# Editing a minibinder against a carboxymuconolactone decarboxylase-like protein

The target is a carboxymuconolactone decarboxylase-like domain-containing protein from Chloroflexota.

Target sequence: MIHSPEMRRRANHLVHYLRDESELPQRILELAKLIAGRAMDCEFIWNAHAAWGRREGLSDALVSALRDKTSLPPAPADEQALIDFAKELFATKRVKQETFDAAIDQFGARQLTELTTLMGYYSLLAMNANAFEINLPENRTEPVLPV

Starting binder sequence: GLQEVLDRVEYLIEEHKFRGGMQHAASHINDFMGSPEAFNQVEDAFGSAVIGLLEYLIKNPDDTSVLFAD

Backbone model:
């Protein structure tokens, strides 16, 4: 344990699985990262992953509504199930049964756990970026988050 | 390039400048938006600085000065 980079290797092993070995579309993985980043008001995560999210197929309208916390546009069933699940989880710290069941219908137990874990990991990054006052990248690609 | 950014973050971690490592990764990550693999490595370097801070503080719990070391 002492002096060992083993914790870093194990954390990297987990996130590499979530990004590279999950059968989830990258569009859904990027959506999960965006929702976590926005819930944490983390510019570091939001700036890059808004760009990745659009590249992976999230609509401009959805990304803008998430950024501005305005009414969300209609979304495909998988995106909608994730949004409802994650919004409740971050806002109330609990998920209603009907929302949970809809997420299970779309993703199943394994992938819903992967998404929950992914949002937890990006929340970990966001908390540290915010607590230690990490600044926006010099070459940012997104407007500053409204807070 | 990528290896230079990763080496700099690792150097900062080794010097117990963990916030500096986080900031260096964050400042450069958008340079790698052309490659998912390169982007992920820089994001992982940010995470490594986060975990490195924790690993250091487990052994040095009273060293509060490290929290904002650049």
């Amino acid at each position: 344990m002492i002096h060992s980079p083993e914790m870093r290797r194990r954390a990297n092993h987990l996130v590499h699985y979530l990004r590279d070995e999950s059968e989830l579309p990258q569009r859904i993985l990027e959506l999960a990262k965006l929702i976590a980043g926005r819930a944490m008001d983390c510019e570091f995560i939001w700036n890059a992953h808004a760009a990745w999210g659009r590249r992976e197929g999230l609509s401009d309208a959805l990304v803008s509504a998430l950024r501005d916390k305005t009414s969300l546009p209609p979304a495909p069933a998988d995106e909608q199930a994730l949004i409802d699940f994650a919004k409740e989880l971050f806002a109330t710290k609990r998920v209603k049964q009907e929302t949970f069941d809809a997420a299970i219908d779309q993703f199943g137990a394994r992938q819903l756990t992967e998404l929950t874990t992914l949002m937890g990991y990006y929340s970990l990054l966001a908390m540290n970026a915010n607590a230690f006052e990490i600044n926006l990248p010099e070459n940012r690609t997104e407007p500053v988050l409204p807070v | 390039g990528l290896q230079e950014v990763l080496d700099r973050v690792e150097y900062l971690i080794e010097e117990h400048k963990f916030r500096g490592g986080m900031q260096h990764a964050a400042s450069h990550i958008n340079d790698f938006m052309g490659s998912p693999e390169a982007f992920n490595q820089v994001e992982d370097a940010f995470g490594s600085a986060v975990i490195g801070l924790l690993e250091y503080l487990i052994k040095n719990p009273d060293d509060t000065s490290v929290l904002f070391a650049d």

All structures and binding effects described here are computed, not measured.

## Round 1: I13D and E43Y

Within the binder, the I13D and E43Y edits decrease predicted affinity for the target, and neither is kept. Binder Glu43, in helix 3, forms a salt bridge with target Arg19 and hydrogen bonds with target His49 and Tyr122. Tyrosine adds packing against target Phe44 and Leu125, but of those polar links it retains only the one to His49. Position 13, in helix 1, just grazes target Arg8 with either side chain, although binder Glu10 loses its salt bridge to that arginine. Extra packing seems a poor trade for paired charges, but the effects of the two edits cannot be separated.

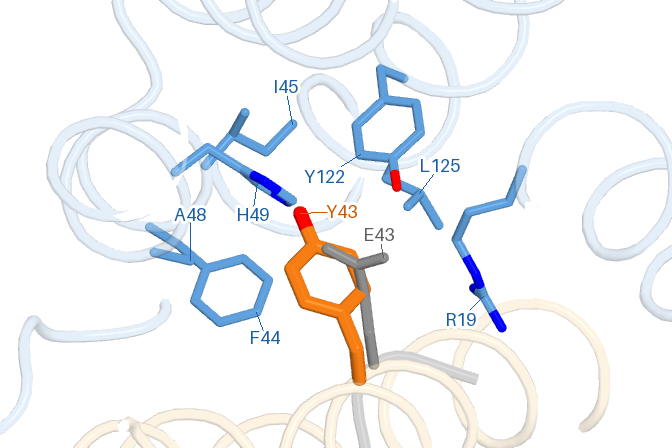
E43Y beside target Arg19, Phe44, His49 and Tyr122, with the old side chain gray, the new one orange and target residues blue. Throughout, dashed lines are the polar contacts of just the one model drawn; the discussion ignores those that don't recur across predictions.

## Round 2: F39M and E43R

Introduced into this binder, F39M and E43R are a large setback for predicted binding, so the starting design stays. Binder Phe39, in helix 3, rests against target Ala48, His49 and Trp52, whereas methionine reaches only Trp52. Arginine at 43 makes the same contacts as tyrosine, and likewise cannot form the salt bridge with target Arg19. Losing both an aromatic ring and a negative charge plausibly explains the drop.

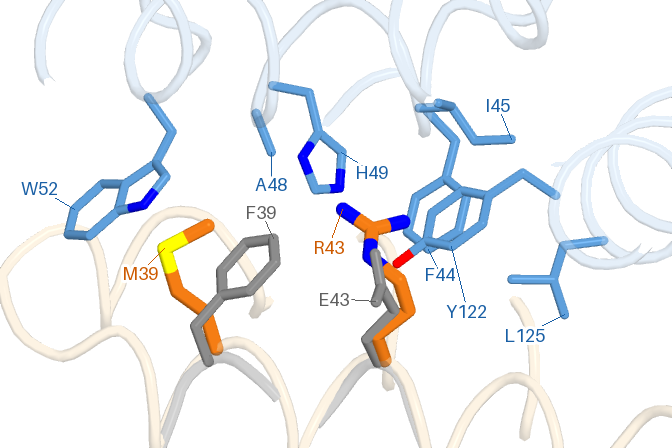
F39M and E43R with target Phe44, Ala48, His49, Trp52 and Tyr122.

## Round 3: M33Q

With M33Q, predicted binding improves over the best design so far, and the edit is carried forward. Binder Met33, in the loop before helix 3, lies against target Trp52 and Arg55. Glutamine instead hydrogen-bonds to Trp52 and to the backbone of target Ala48. It is similar in length to methionine, but its amide can both donate and accept hydrogen bonds, which appears to suit the polar groups here.

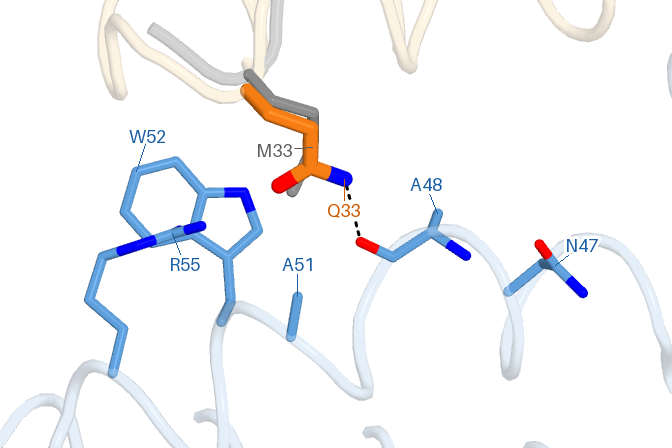
M33Q with target Ala48, Trp52 and Arg55.

## Round 4: P36R and N40D

Against the best design so far, P36R with N40D gives stronger predicted binding, and both join M33Q. Binder Pro36, in helix 3, contacts only target Trp52. Arginine keeps that contact, hydrogen-bonds to target Gln26 and forms salt bridges with target Glu30 and Glu56. One turn along, binder Asn40 leans on target Arg19, and aspartate adds a salt bridge to it. Each new charge also has a like-charged neighbor on the target, Lys33 for the arginine and Asp20 for the aspartate, but overall the attractions seem to prevail.

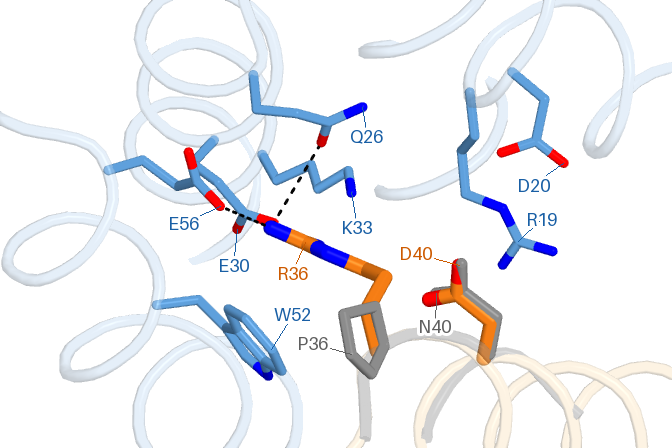
P36R and N40D with target Arg19, Asp20, Gln26, Glu30, Lys33, Trp52 and Glu56.

## Round 5: Q33V and D40E

Relative to the best design so far, Q33V and D40E are predicted to strongly disfavor complex formation, and are dropped. Binder Gln33 by now hydrogen-bonds to target Arg55 as well as Trp52 and the Ala48 backbone. Valine has no polar side-chain atoms, leaving only its backbone bond to Arg55. Binder Glu40 keeps the negative charge but loses the salt bridge to target Arg19, perhaps because the longer side chain misplaces its carboxylate. Either loss could matter.

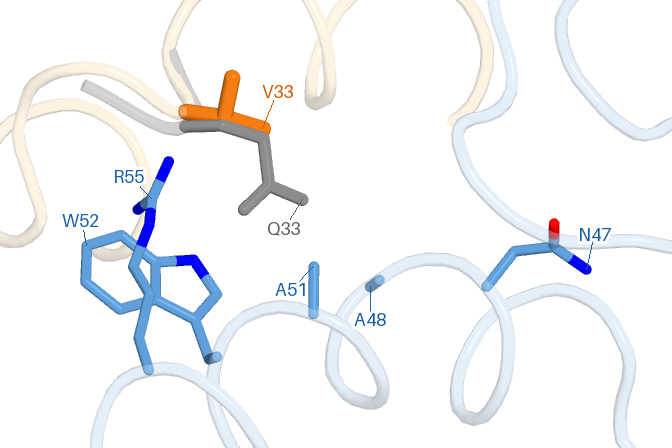
Q33V with target Ala48, Trp52 and Arg55.

## Round 6: G47A and K59E

The G47A and K59E edits, both in helix 3, leave predicted affinity about the same and are not kept. Binder position 47 only brushes target Tyr121 and Leu125, with or without the added methyl group. Binder Lys59 has a marginal contact with target His3, and glutamate finds no lasting partner.

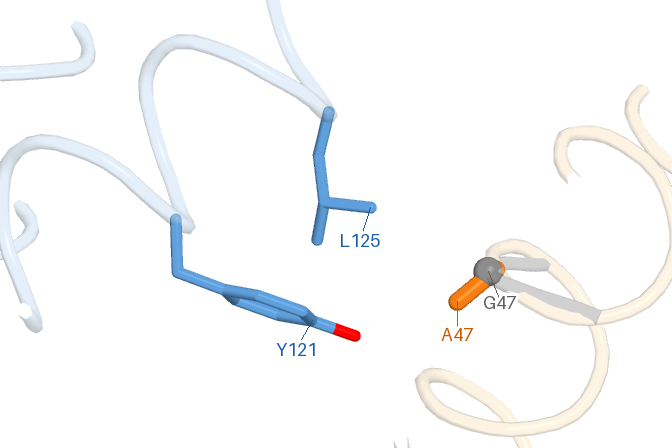
G47A with target Tyr121 and Leu125.

## Round 7: K59E

Introduced alone, K59E is neutral for predicted binding, so lysine stays. This time the glutamate settles against target His3, which lysine only skims. Tolerance of a full charge reversal suggests that this edge of the interface contributes little.

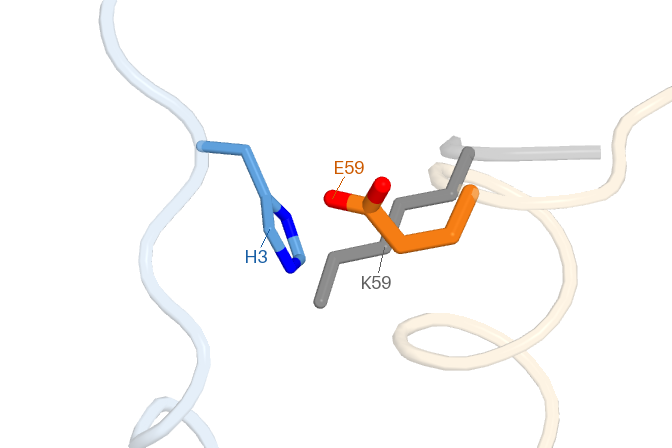
K59E beside target His3.

## Round 8: A38E and K59E

With A38E and K59E, predicted binding deteriorates sharply versus the best design so far, and the pair is discarded. Binder position 38, in helix 3, has no stable target contact as either residue, nor does Glu59. Nearby, however, binder Gln33 loses hydrogen bonds to target Ala48, Trp52 and Arg55. Because K59E alone is neutral, suspicion falls on A38E, which may act indirectly by disturbing that loop.

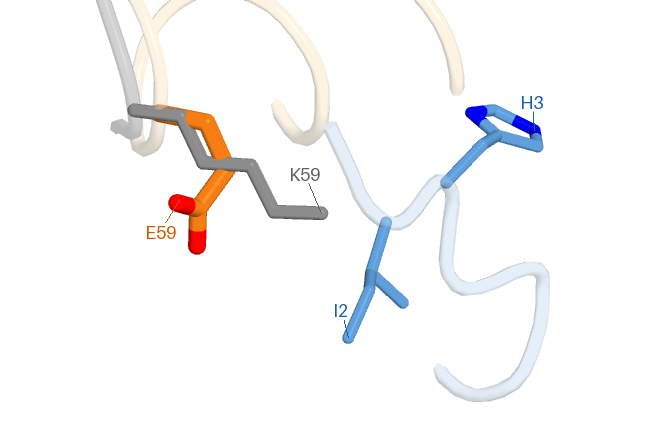
K59E with target Ile2 and His3.

## Round 9: L53Q and K59E

Compared with the best design so far, L53Q with K59E is roughly equivalent in predicted binding and is not adopted. Binder Leu53, in helix 3, sits against target Phe132, which glutamine hardly reaches. Binder Glu59 again has no consistent partner. The leucine may be dispensable because binder Met22, Leu67 and Phe68 also cover that aromatic ring.

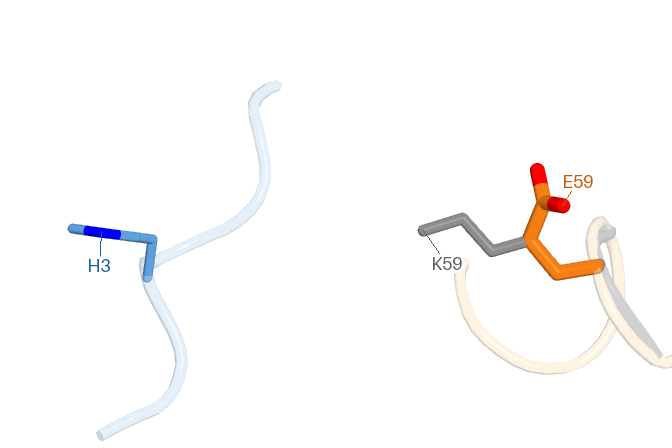
K59E near target His3.

## Round 10: E15Q

Relative to the best design so far, E15Q seems to leave modelled complex formation unaffected, and glutamate remains. Binder position 15, in helix 1, does not engage the target as either an acid or an amide, so removing its charge breaks no interface pairing.

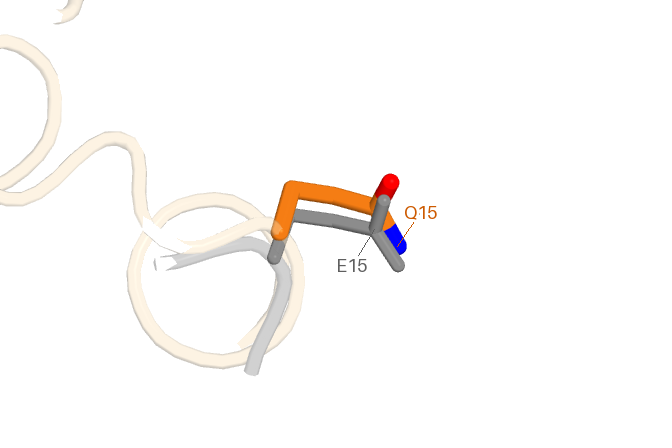
E15Q, with no target residue close enough to be drawn.

## Round 11: D62G

Within the binder, D62G does not appreciably alter predicted affinity and is left out. Asp62 lies in the binder loop after helix 3, and neither it nor glycine holds a target contact. Glycine usually makes a loop more flexible, which appears to be tolerated here.

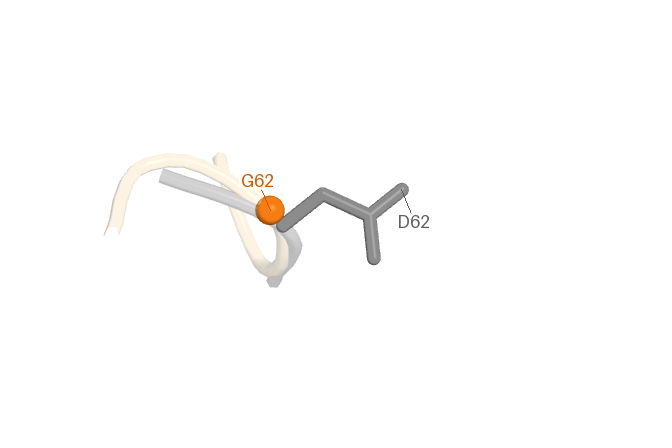
D62G, with no target residue near enough to show.

## Round 12: G47A

On its own, G47A is a neutral change for predicted binding, so glycine stays. As in round 6, both residues make only glancing contact with target Tyr121 and Leu125. There seems to be room for a methyl group, but little for it to grip.

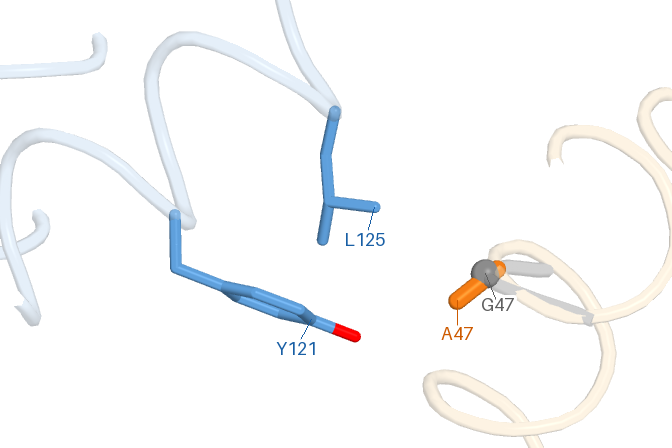
G47A beside target Tyr121 and Leu125.

## Round 13: E55Y

With E55Y, predicted binding falls far below that of the best design so far, and the edit is rejected. Binder Glu55, in helix 3, fits against target Pro5 and Met7 and hydrogen-bonds to the Met7 backbone. Tyrosine retains only the packing with Met7. Backbone NH groups at the start of a helix, where Met7 sits, often lack partners, and a carboxylate suits them well. Losing this cap is a likely reason for the large cost.

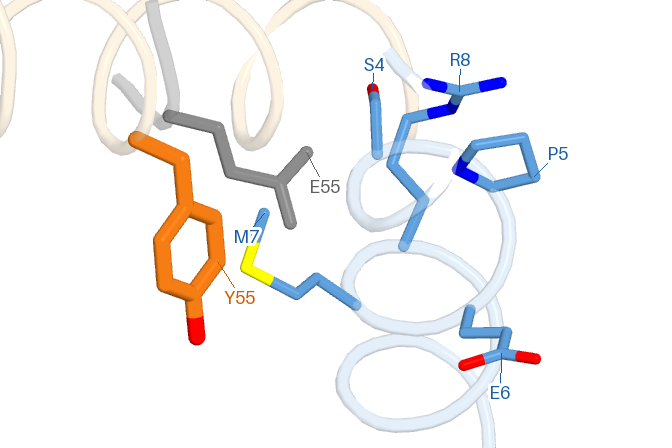
E55Y with target Pro5, Glu6, Met7 and Arg8.

## Round 14: S35R and V50H

Against the best design so far, S35R with V50H gives far weaker predicted binding, and neither is retained. Binder Ser35, in the loop before helix 3, lightly touches target Trp52, while binder Val50, within that helix, contacts target Asn128. The variant cannot be placed reliably on the target, so its contacts cannot explain the result or single out either edit.

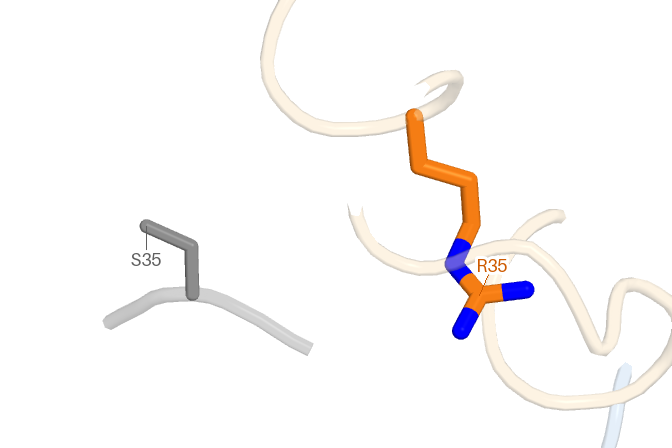
S35R, with the variant laid onto the earlier design's pose and no target residue close enough to be drawn.

## Round 15: F39L and I51R

Relative to the best design so far, F39L and I51R are expected to greatly disfavor complex formation, and both are set aside. Leucine at binder position 39 keeps target His49 and Trp52 but loses Ala48, and binder Gln33 loses its bonds to Ala48 and Trp52. Farther along helix 3, binder Ile51 nestles against target Met7 and Arg8, whereas arginine touches target Ala11 instead. A positive charge is plausibly unwelcome beside Arg8, and leucine, like methionine earlier, covers less of the target than phenylalanine. Each edit's share is unknown.

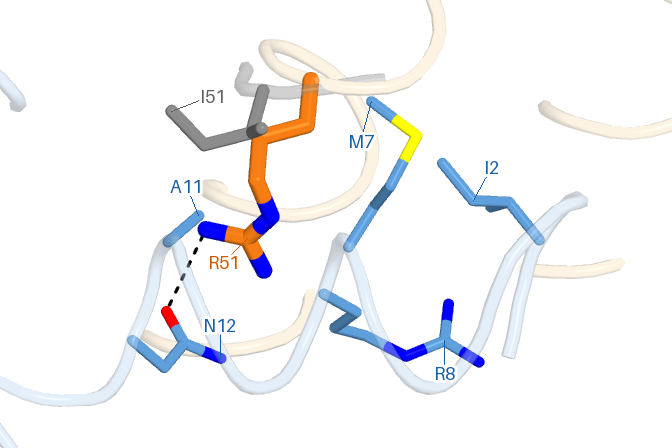
I51R with target Met7, Arg8, Ala11 and Asn12.

## Round 16: R36V

Within the binder, R36V greatly decreases predicted affinity, so arginine is retained. Valine still contacts target Trp52, as the original proline does, but gives up the hydrogen bond to target Gln26 and the salt bridges to target Glu30 and Glu56. This single edit shows that binder Arg36 matters in its own right, probably through those polar links. Whether N40D also helps in round 4 remains open.

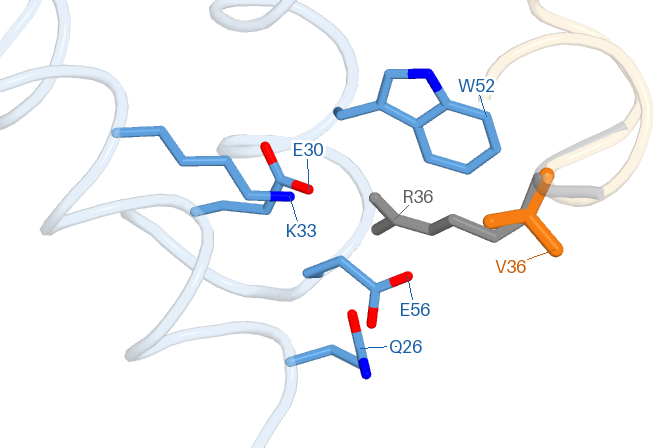
R36V with target Gln26, Glu30, Lys33, Trp52 and Glu56.

## Round 17: Q23T and S27I

Introduced into helix 2, Q23T and S27I are a setback for predicted binding and are not kept. Binder Gln23 lies along target Ile134 and Asn135 and hydrogen-bonds to the Asn135 backbone. The shorter threonine loses that bond and scarcely meets either residue. Binder Ser27 grazes target Pro137, and isoleucine makes only faint contacts along the same loop. Lost reach at position 23 is a plausible cause, though neither edit is tested alone.

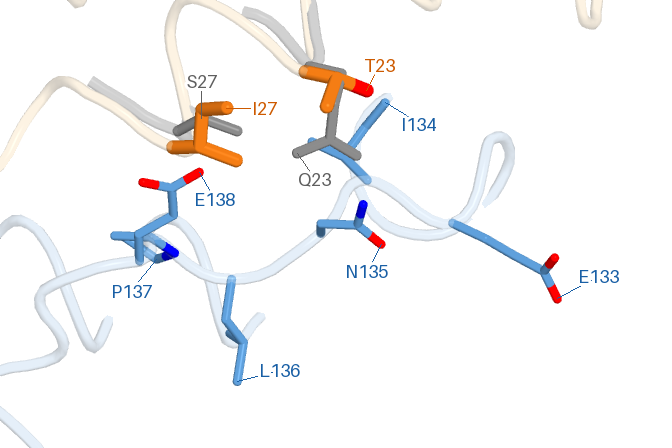
Q23T and S27I with target Ile134, Asn135, Leu136 and Pro137.

## The design with M33Q, P36R and N40D

The best design overall carries M33Q, P36R and N40D. It is predicted to bind far better than the starting design, and its interface is modelled with confidence.

Final binder sequence: GLQEVLDRVEYLIEEHKFRGGMQHAASHINDFQGSREAFDQVEDAFGSAVIGLLEYLIKNPDDTSVLFAD

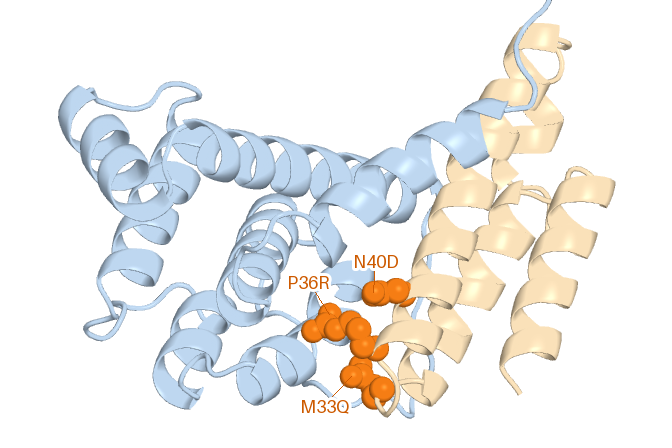
The whole final complex, with the target pale blue, the binder pale orange and the side chains that differ from the start as orange spheres.

## What this target wants from a binder

The predictions favor well-placed polar side chains along binder helix 3 and the loop before it. Single edits give the clearest support to glutamine at 33 for hydrogen bonds around target Trp52, arginine at 36 for target Glu30 and Glu56, and glutamate at 55 for the backbone of target Met7.

Paired edits suggest, less firmly, aspartate at 40 and glutamate at 43 facing target Arg19, an aromatic ring at 39, a hydrophobic side chain at 51 and the reach of glutamine at 23. Binder Met22, Phe46, Leu67 and Phe68 supply hydrophobic packing in the model, but are untested. The edits tried at binder positions 15, 47, 53, 59 and 62 make little difference.

The predictions argue against trading salt bridges or hydrogen bonds for packing alone, and against assuming that aspartate and glutamate are interchangeable. They also suggest avoiding glutamate at binder position 38, where an edit that never engages the target may still unsettle a neighbor that does.